Student: A loop cysteine, flanked by serine and arginine, sits in the site on our target, a thioredoxin family protein from Actinomycetes.

The target sequence is: MDLTVLVVPRCPHAPLLRERLSLALGEPADAAVTWREITDTADAERLGMHGSPTLLINGTDPLAPPGQPASLSCRVGPLPTVEQLRALLAEARGGGAG

The starting minibinder, 88 residues long, is: GLSEKKVRMLVNDFLNIANNLTDEGSRKIFLRHVEKALKILRDDPKEALSIVFDSPEVQEYIKKNLEMAEDADFDASTLKEQFLRIIQ

Predicted structure:
Amino acid sequence: MDLTVLVVPRCPHAPLLRERLSLALGEPADAAVTWREITDTADAERLGMHGSPTLLINGTDPLAPPGQPASLSCRVGPLPTVEQLRALLAEARGGGAG
Amino acid sequence: GLSEKKVRMLVNDFLNIANNLTDEGSRKIFLRHVEKALKILRDDPKEALSIVFDSPEVQEYIKKNLEMAEDADFDASTLKEQFLRIIQ
Repeated sequence: MDLTVLVVPRCPHAPLLRERLSLALGEPADAAVTWREITDTADAERLGMHGSPTLLINGTDPLAPPGQPASLSCRVGPLPTVEQLRALLAEARGGGAG
Repeated sequence: GLSEKKVRMLVNDFLNIANNLTDEGSRKIFLRHVEKALKILRDDPKEALSIVFDSPEVQEYIKKNLEMAEDADFDASTLKEQFLRIIQ
């Protein structure tokens, strides 16, 4: 299972997602997750970034509606809860693709 | 000139802010500023962002929304910087 988080510089949501991922994983997120800083719109589109932070599980944002456009801005809305992250991780493990 | 991909990204990001303002009056005022900004966005994108983010009303509404958001703590200047990266 490949976990990547895409962030923009100085995004205040990034530390909060890191803490929630650590709790959901049961281990420090810095050990289990690749963190990438994105500053270019072409990279945001290529990688499927939907605002900062974006969690990619096996290269795909599991929270994005179909057809959601790429975004480089730091989102103002709520981040996924620890429980939501646990469910996403369980689905990715149970789905077997990876 | 902005590419159409960047225009679409900016519009989407404006709408994301509007969808996360907790007060309907604040959302309407924010969207009115966005409408003005969209008229000049392709010709003068920096001024378009200033129309929205340098407005004292918008600055206050973003500050209020950020103070009420359980997992966010930032202001209009932070958001403006994020949008400026899209323009580049």

How are its mutants judged?

Tutor: Each is compared with the parent, the best design so far. All structures and binding outcomes here are predictions, with no affinity measurements behind them.

Student: What does K6->T do in the binder's helix 1?

Tutor: Predicted binding is about the same, so the parent stays. A long, positive side chain becomes short and neutral, but neither design settles convincingly on the target, leaving no contacts to compare.

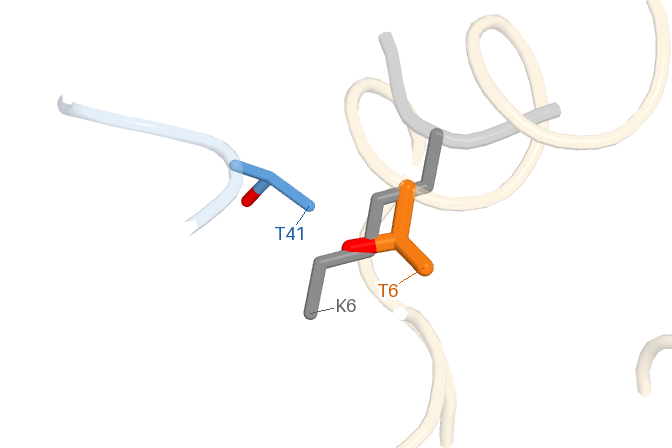
K6->T near target T41, with the old side chain gray, the new one orange and target residues blue. Throughout, dashed lines are the polar contacts of just the one model drawn; the text counts only contacts that most of the models share.

Student: And K5->R + Q82->N, in helices 1 and 6?

Tutor: This mutant is a better predicted binder and becomes the parent. A credible binding arrangement now appears. Binder R5 lies against target T41, A42 and E45, forming a salt bridge with the glutamate. Binder N82 meets target S73 and C74 and hydrogen-bonds to the cysteine's backbone. Arginine plausibly suits the acidic helix, and a short amide the loop, but neither change can take the credit alone.

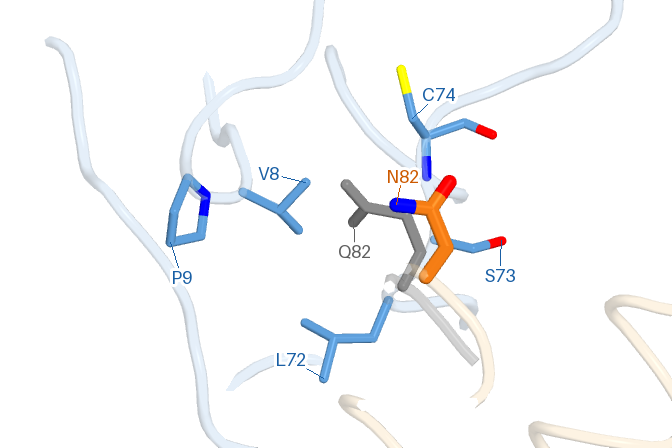
Q82->N beside target L72, S73 and C74.

Student: What about I17->V + M68->W, in helices 1 and 5?

Tutor: It is a comparable predicted binder, and neither change is kept. Binder V17 rests against target V76, which isoleucine only grazes. Meanwhile, the bulky W68 gives up methionine's contacts with target H13 and V76 and finds no lasting partner. The gain and loss may offset each other.

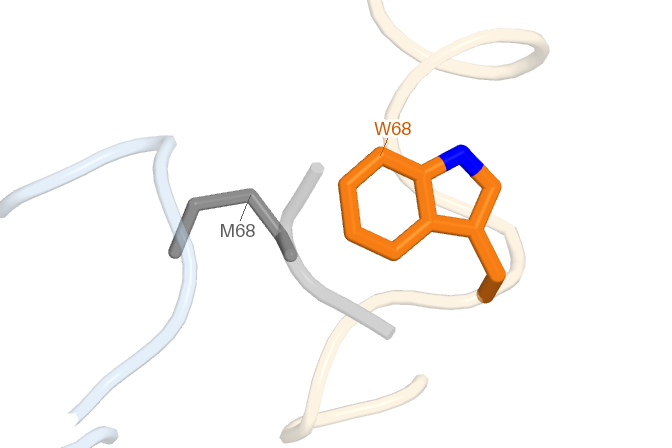
M68->W, with the old binder overlaid on the new pose and no target residue near enough to draw.

Student: How does E67->P + M68->A fare, both in helix 5?

Tutor: It is a far better predicted binder, and both changes carry forward. Binder E67 only brushes target V76 and G77, whereas P67 sits against G77. Binder A68 lacks methionine's packing with target H13, but keeps V76 and forms a backbone-to-backbone hydrogen bond with it. Binder R85 also reaches target T39. A rigid proline beside a small alanine may let the main chains approach closely, though their contributions are not separated.

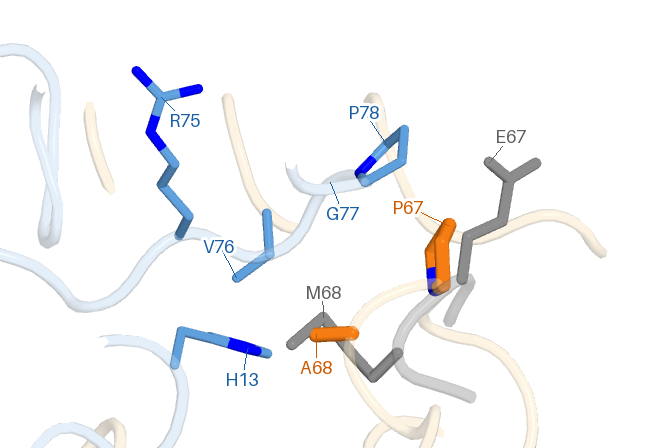
E67->P + M68->A with target H13, V76, G77 and P78.

Student: What happens with R5->T + A68->E?

Tutor: The result is a far poorer predicted binder, so the parent stands. Binder T5 still touches target E45 but loses the salt bridge, along with T41 and A42. Binder E68 meets target H13, giving up the packing and backbone bond with V76. Binder R85 also moves from target T39 to V8 and P9. Either changed position could account for the decline.

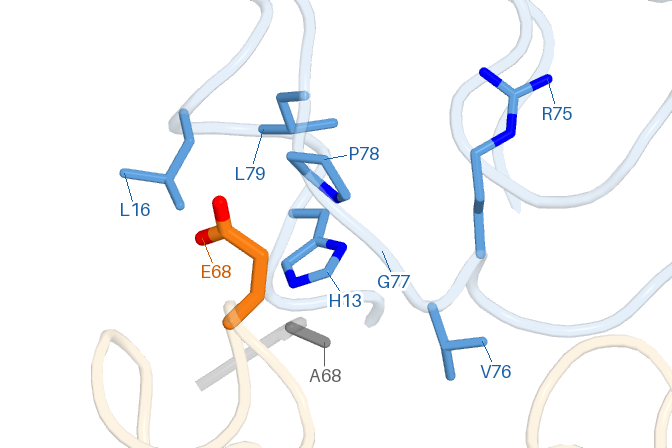
A68->E among target H13, L16 and V76.

Student: And P67->R + E81->D, in helices 5 and 6?

Tutor: That pair makes a far poorer predicted binder and is dropped. Binder R67 merely skims target V76 and G77. D81 keeps its negative charge but loses the salt bridge to target R10, probably because aspartate is shorter. Elsewhere, binder L79 leaves target V76 and binder N82 loses its bond to target C74, although binder F74 gains target R75.

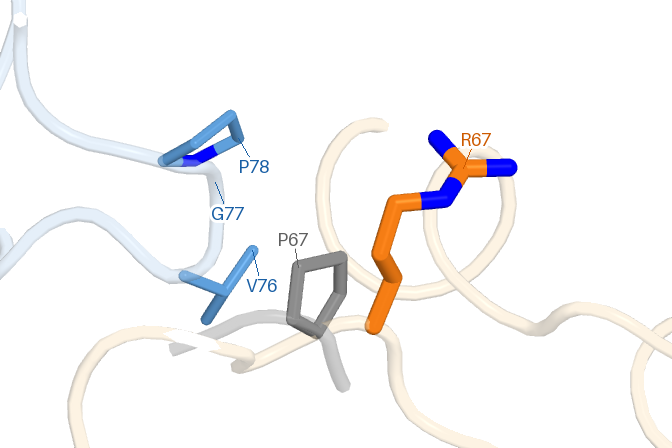
P67->R beside target V76, G77 and P78.

Student: What does T78->I do in helix 6?

Tutor: It gives a better predicted binder, our new parent. Both side chains lie against target P12, but isoleucine replaces a hydroxyl with more hydrocarbon, which likely suits the nonpolar proline ring. Farther away, the backbone of binder A68 gains a hydrogen bond to target H13, and binder D71 meets target L16. The gain belongs to this one change, though part of its effect may be indirect.

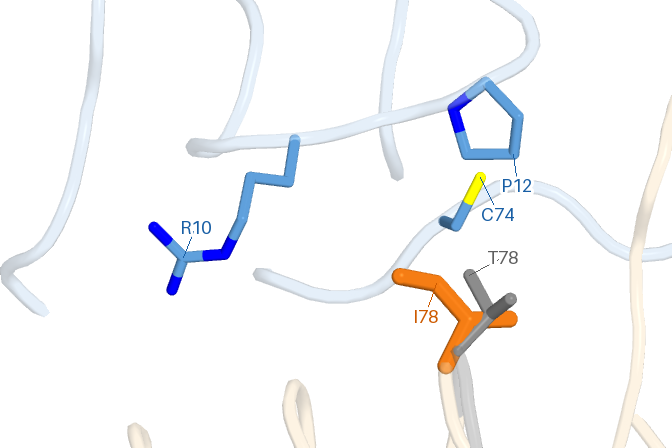
T78->I with target R10, P12 and C74.

Student: How about D71->E in helix 5?

Tutor: Predicted binding is essentially unchanged, and D71 stays. The longer glutamate keeps target L16, adds a salt bridge to target R20 and hydrogen-bonds to the backbone of target L79. These added contacts do not explain the flat result. Perhaps the cost of ordering and dehydrating the side chain cancels their benefit.

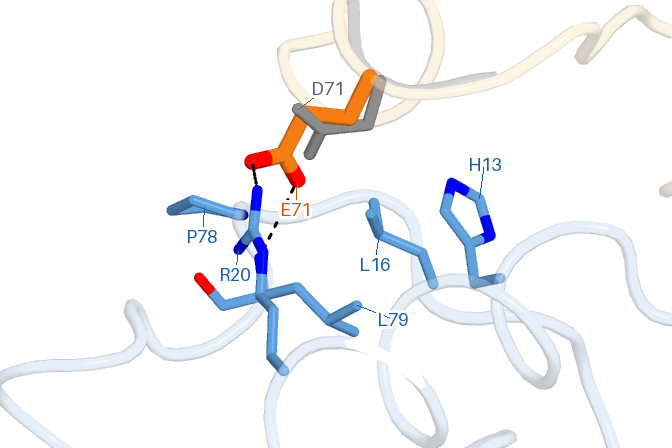
D71->E near target L16, R20 and L79.

Student: What comes of K6->N + D73->I, in helix 1 and a loop?

Tutor: A far poorer predicted binder, which is set aside. Binder N6 packs and hydrogen-bonds with target T41, which lysine hardly reaches, while I73 loses aspartate's faint touch on target P12. Binder D13 gains packing with target S71, but binder P67 comes away from target G77 and P78. That distant loss may outweigh the gains.

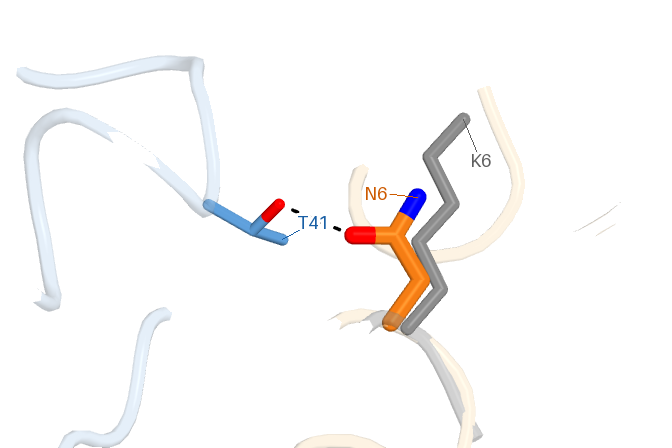
K6->N next to target T41.

Student: And N16->I + P67->V, in helices 1 and 5?

Tutor: The parent stays, as this is a far poorer predicted binder. Binder I16 makes fuller contact with target V76 than asparagine does, but V67 only grazes the loop where proline fits against target G77 and P78. Binder D71 and A72 also lose target L16 and P12, respectively. A new salt bridge from binder E70 to target R20 apparently cannot compensate.

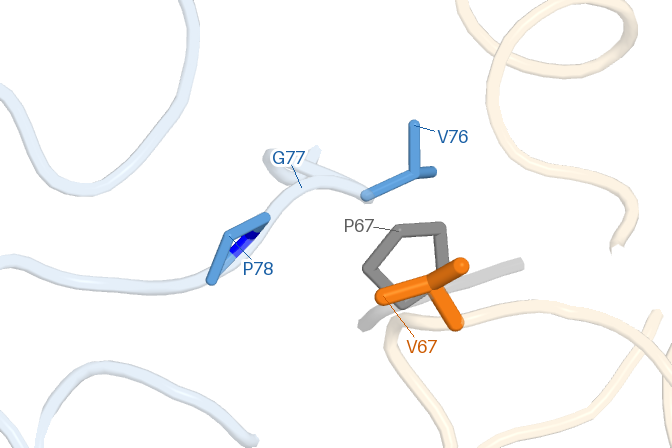
P67->V alongside target V76, G77 and P78.

Student: What about N12->G + L66->G, in helix 1 and the loop before helix 5?

Tutor: This is a far poorer predicted binder and is not kept. Binder position 12 loses target P69, and position 66 retains only a trace of its contact with target V76. Binder A68 loses its backbone bonds to target H13 and V76, despite gains for binder M9 and D13. Glycine removes packing surface and adds flexibility, which may loosen the neighboring backbone.

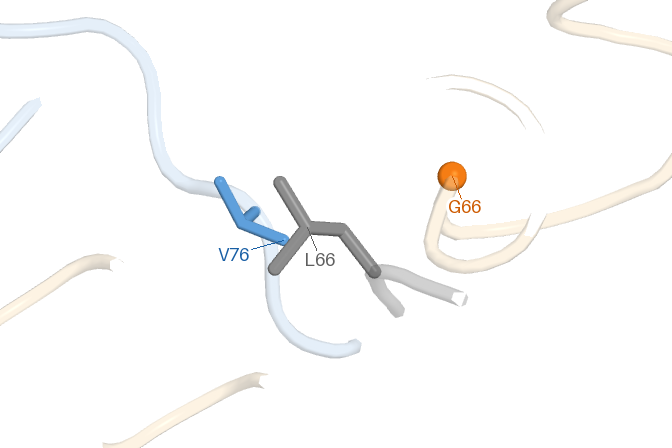
L66->G near target V76, with the old binder overlaid on the new pose.

Student: How does K6->Y + N20->W do, both in helix 1?

Tutor: It too is a far poorer predicted binder, leaving the parent in place. Binder Y6 leans more fully on target T41, and W20 extends asparagine's contact with target V76 to G77 and P78. Yet binder A68 loses its bond to target H13, while binder A72 and R85 leave target P12 and T39. The large rings may win local contact at the expense of the wider fit.

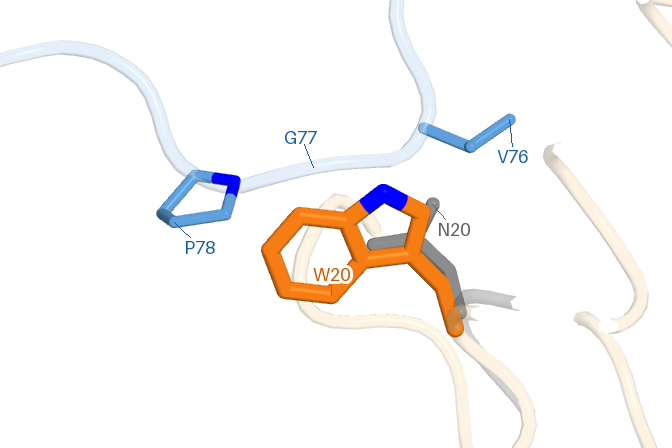
N20->W with target V76, G77 and P78.

Student: And R5->Q + N20->M?

Tutor: The mutant is a far poorer predicted binder and is discarded. It has no reliable placement on the target, so its contacts cannot be read. In the parent, binder R5 pairs with target E45 and binder N20 touches target V76. Neutral glutamine cannot make that salt bridge, a plausible cause, but methionine may contribute.

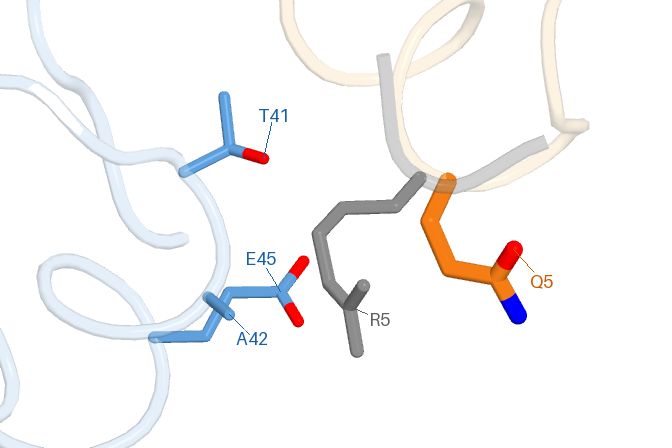
R5->Q near target T41, A42 and E45.

Student: What follows from A18->G + N82->Q, in helices 1 and 6?

Tutor: A far poorer predicted binder, so neither is retained. Binder Q82 touches target S73 and C74 but lacks asparagine's hydrogen bond to the C74 backbone, and binder I86 loses target T41. The longer amide may be misplaced for bonding. Binder position 18 has no lasting target contact either way, though glycine could destabilize its helix.

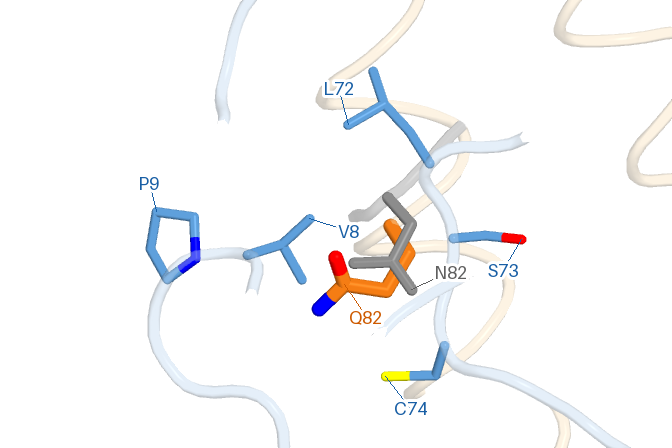
N82->Q beside target L72, S73 and C74.

Student: What about F74->Q + F83->H, in a binder loop and helix 6?

Tutor: Together they give a far poorer predicted binder, and the parent remains. Binder F74 nestles against target H13, C74 and V76, whereas Q74 only brushes target R10. Binder H83 makes closer contact with target S73, but the whole binder shifts, and its L66 and P67 leave target V76 and G77. The ring of F74 may help hold the parent's orientation.

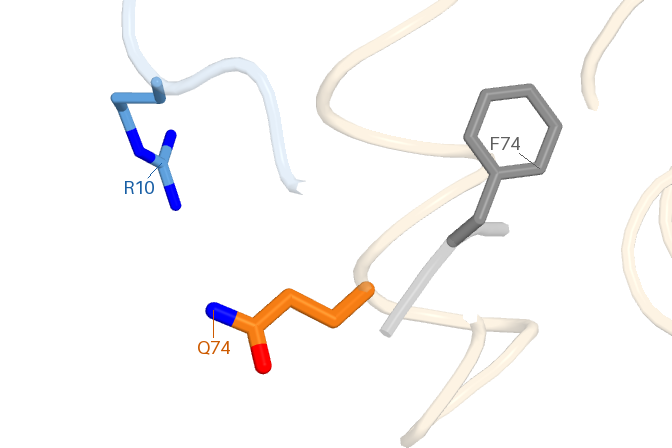
F74->Q near target R10, with the old binder overlaid on the new pose.

Student: How does P67->Y + A68->L compare?

Tutor: It is a far poorer predicted binder and goes no further. Binder Y67 preserves proline's contacts with target G77 and P78, but L68 scarcely reaches target V76 and loses the backbone bonds to both V76 and H13. Packing by binder D71, A72 and L79 also suffers. This suggests that side-chain bulk can obstruct bonds made by the main chain.

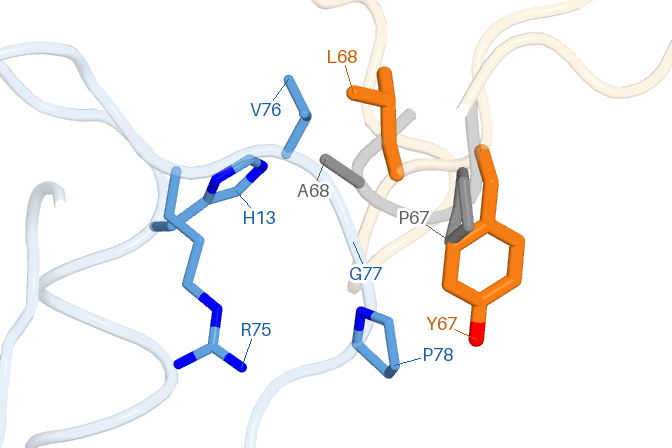
P67->Y + A68->L with target H13, V76, G77 and P78.

Student: And M9->I + N16->L, along helix 1?

Tutor: Here is another far poorer predicted binder, and the parent is unchanged. In the parent, binder M9 spans target T41, A70, S71 and L72, while binder N16 just grazes target V76. The mutant finds no dependable binding arrangement. Branched isoleucine may fit badly where flexible methionine reaches, but its effect cannot be separated from leucine's.

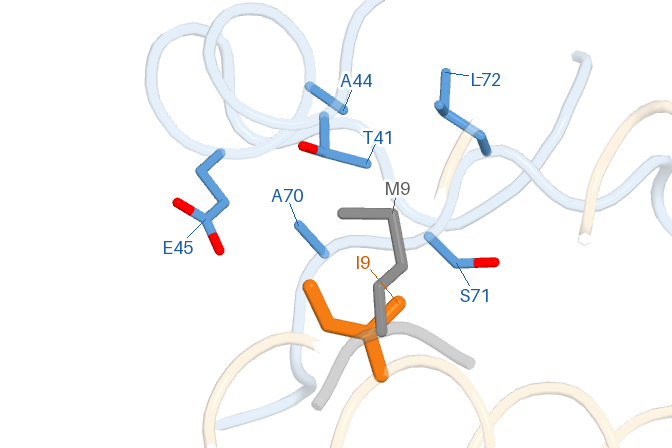
M9->I among target T41, A70, S71 and L72.

Student: What does D13->S + D71->E give, in helices 1 and 5?

Tutor: A poorer predicted binder, which is not adopted. Binder D13 hydrogen-bonds to target S71 and S73, while the shorter serine hardly reaches them. Binder E71 repeats its contacts with target L16, R20 and L79, and binder P67 loses target P78. Since D71->E alone is about neutral, D13->S is the likely cause.

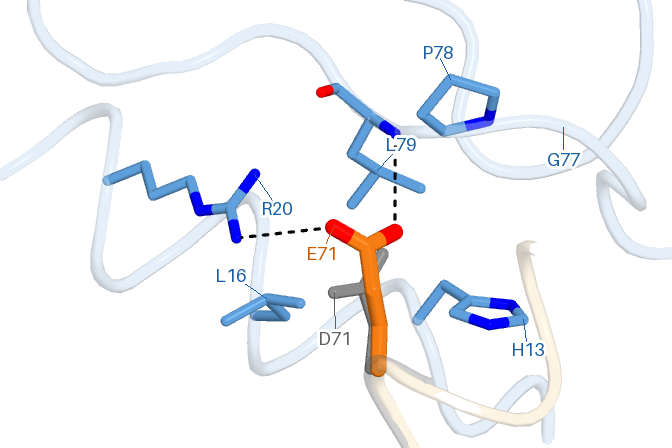
D71->E with target L16, R20 and L79.

Student: And R8->N + I78->V, in helices 1 and 6?

Tutor: This mutant is a poorer predicted binder, so the parent holds. Binder N8 loses arginine's salt bridge to target E45. Binder V78 keeps target P12 and adds C74. The lost charge pair is the more visible explanation, although the smaller side chain at position 78 could matter too.

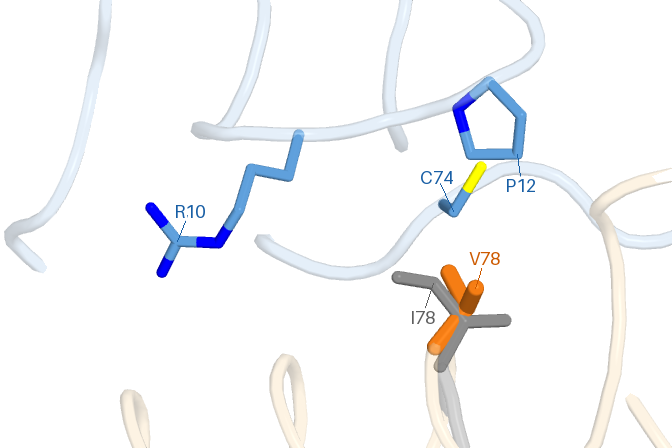
I78->V near target R10, P12 and C74.

Student: Which design is best overall?

Tutor: The one carrying K5->R + E67->P + M68->A + T78->I + Q82->N. It is a far better predicted binder than the start, with a confidently modelled interface.

Its sequence is: GLSERKVRMLVNDFLNIANNLTDEGSRKIFLRHVEKALKILRDDPKEALSIVFDSPEVQEYIKKNLPAAEDADFDASILKENFLRIIQ

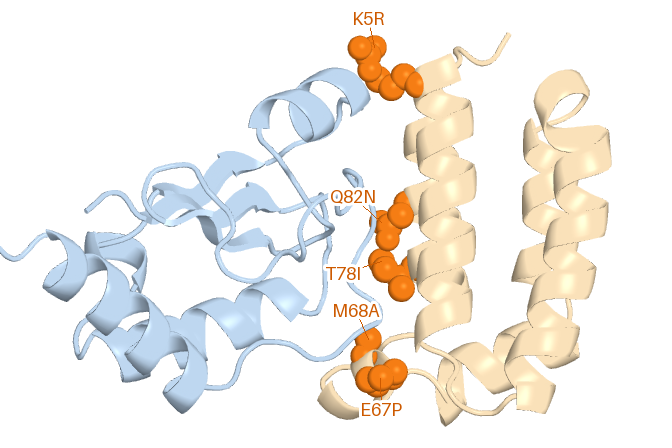
The final complex, with the target pale blue, the binder pale orange and side chains that differ from the start as orange spheres.

Student: So what does this target want from a binder?

Tutor: The predictions favor a close fit around target V76, G77 and P78, with nonpolar binder L66, F74 and L79, a rigid P67, and a small A68 whose backbone bonds to target V76 and H13. They favor hydrophobic binder I78 against target P12, the only gain traced to a single change, and flexible binder M9 between target T41 and L72.

For polar contacts, they favor binder R5 and R8 facing target E45, binder E81 reaching target R10, binder D13 bonding to target S71 and S73, and the short amide of binder N82 at the backbone of target C74. Most of these preferences are inferred from paired changes. With that caution, the predictions argue against replacing binder P67, enlarging A68, stripping L66 or F74 of their packing surface, or adding contacts that cost the existing backbone bonds.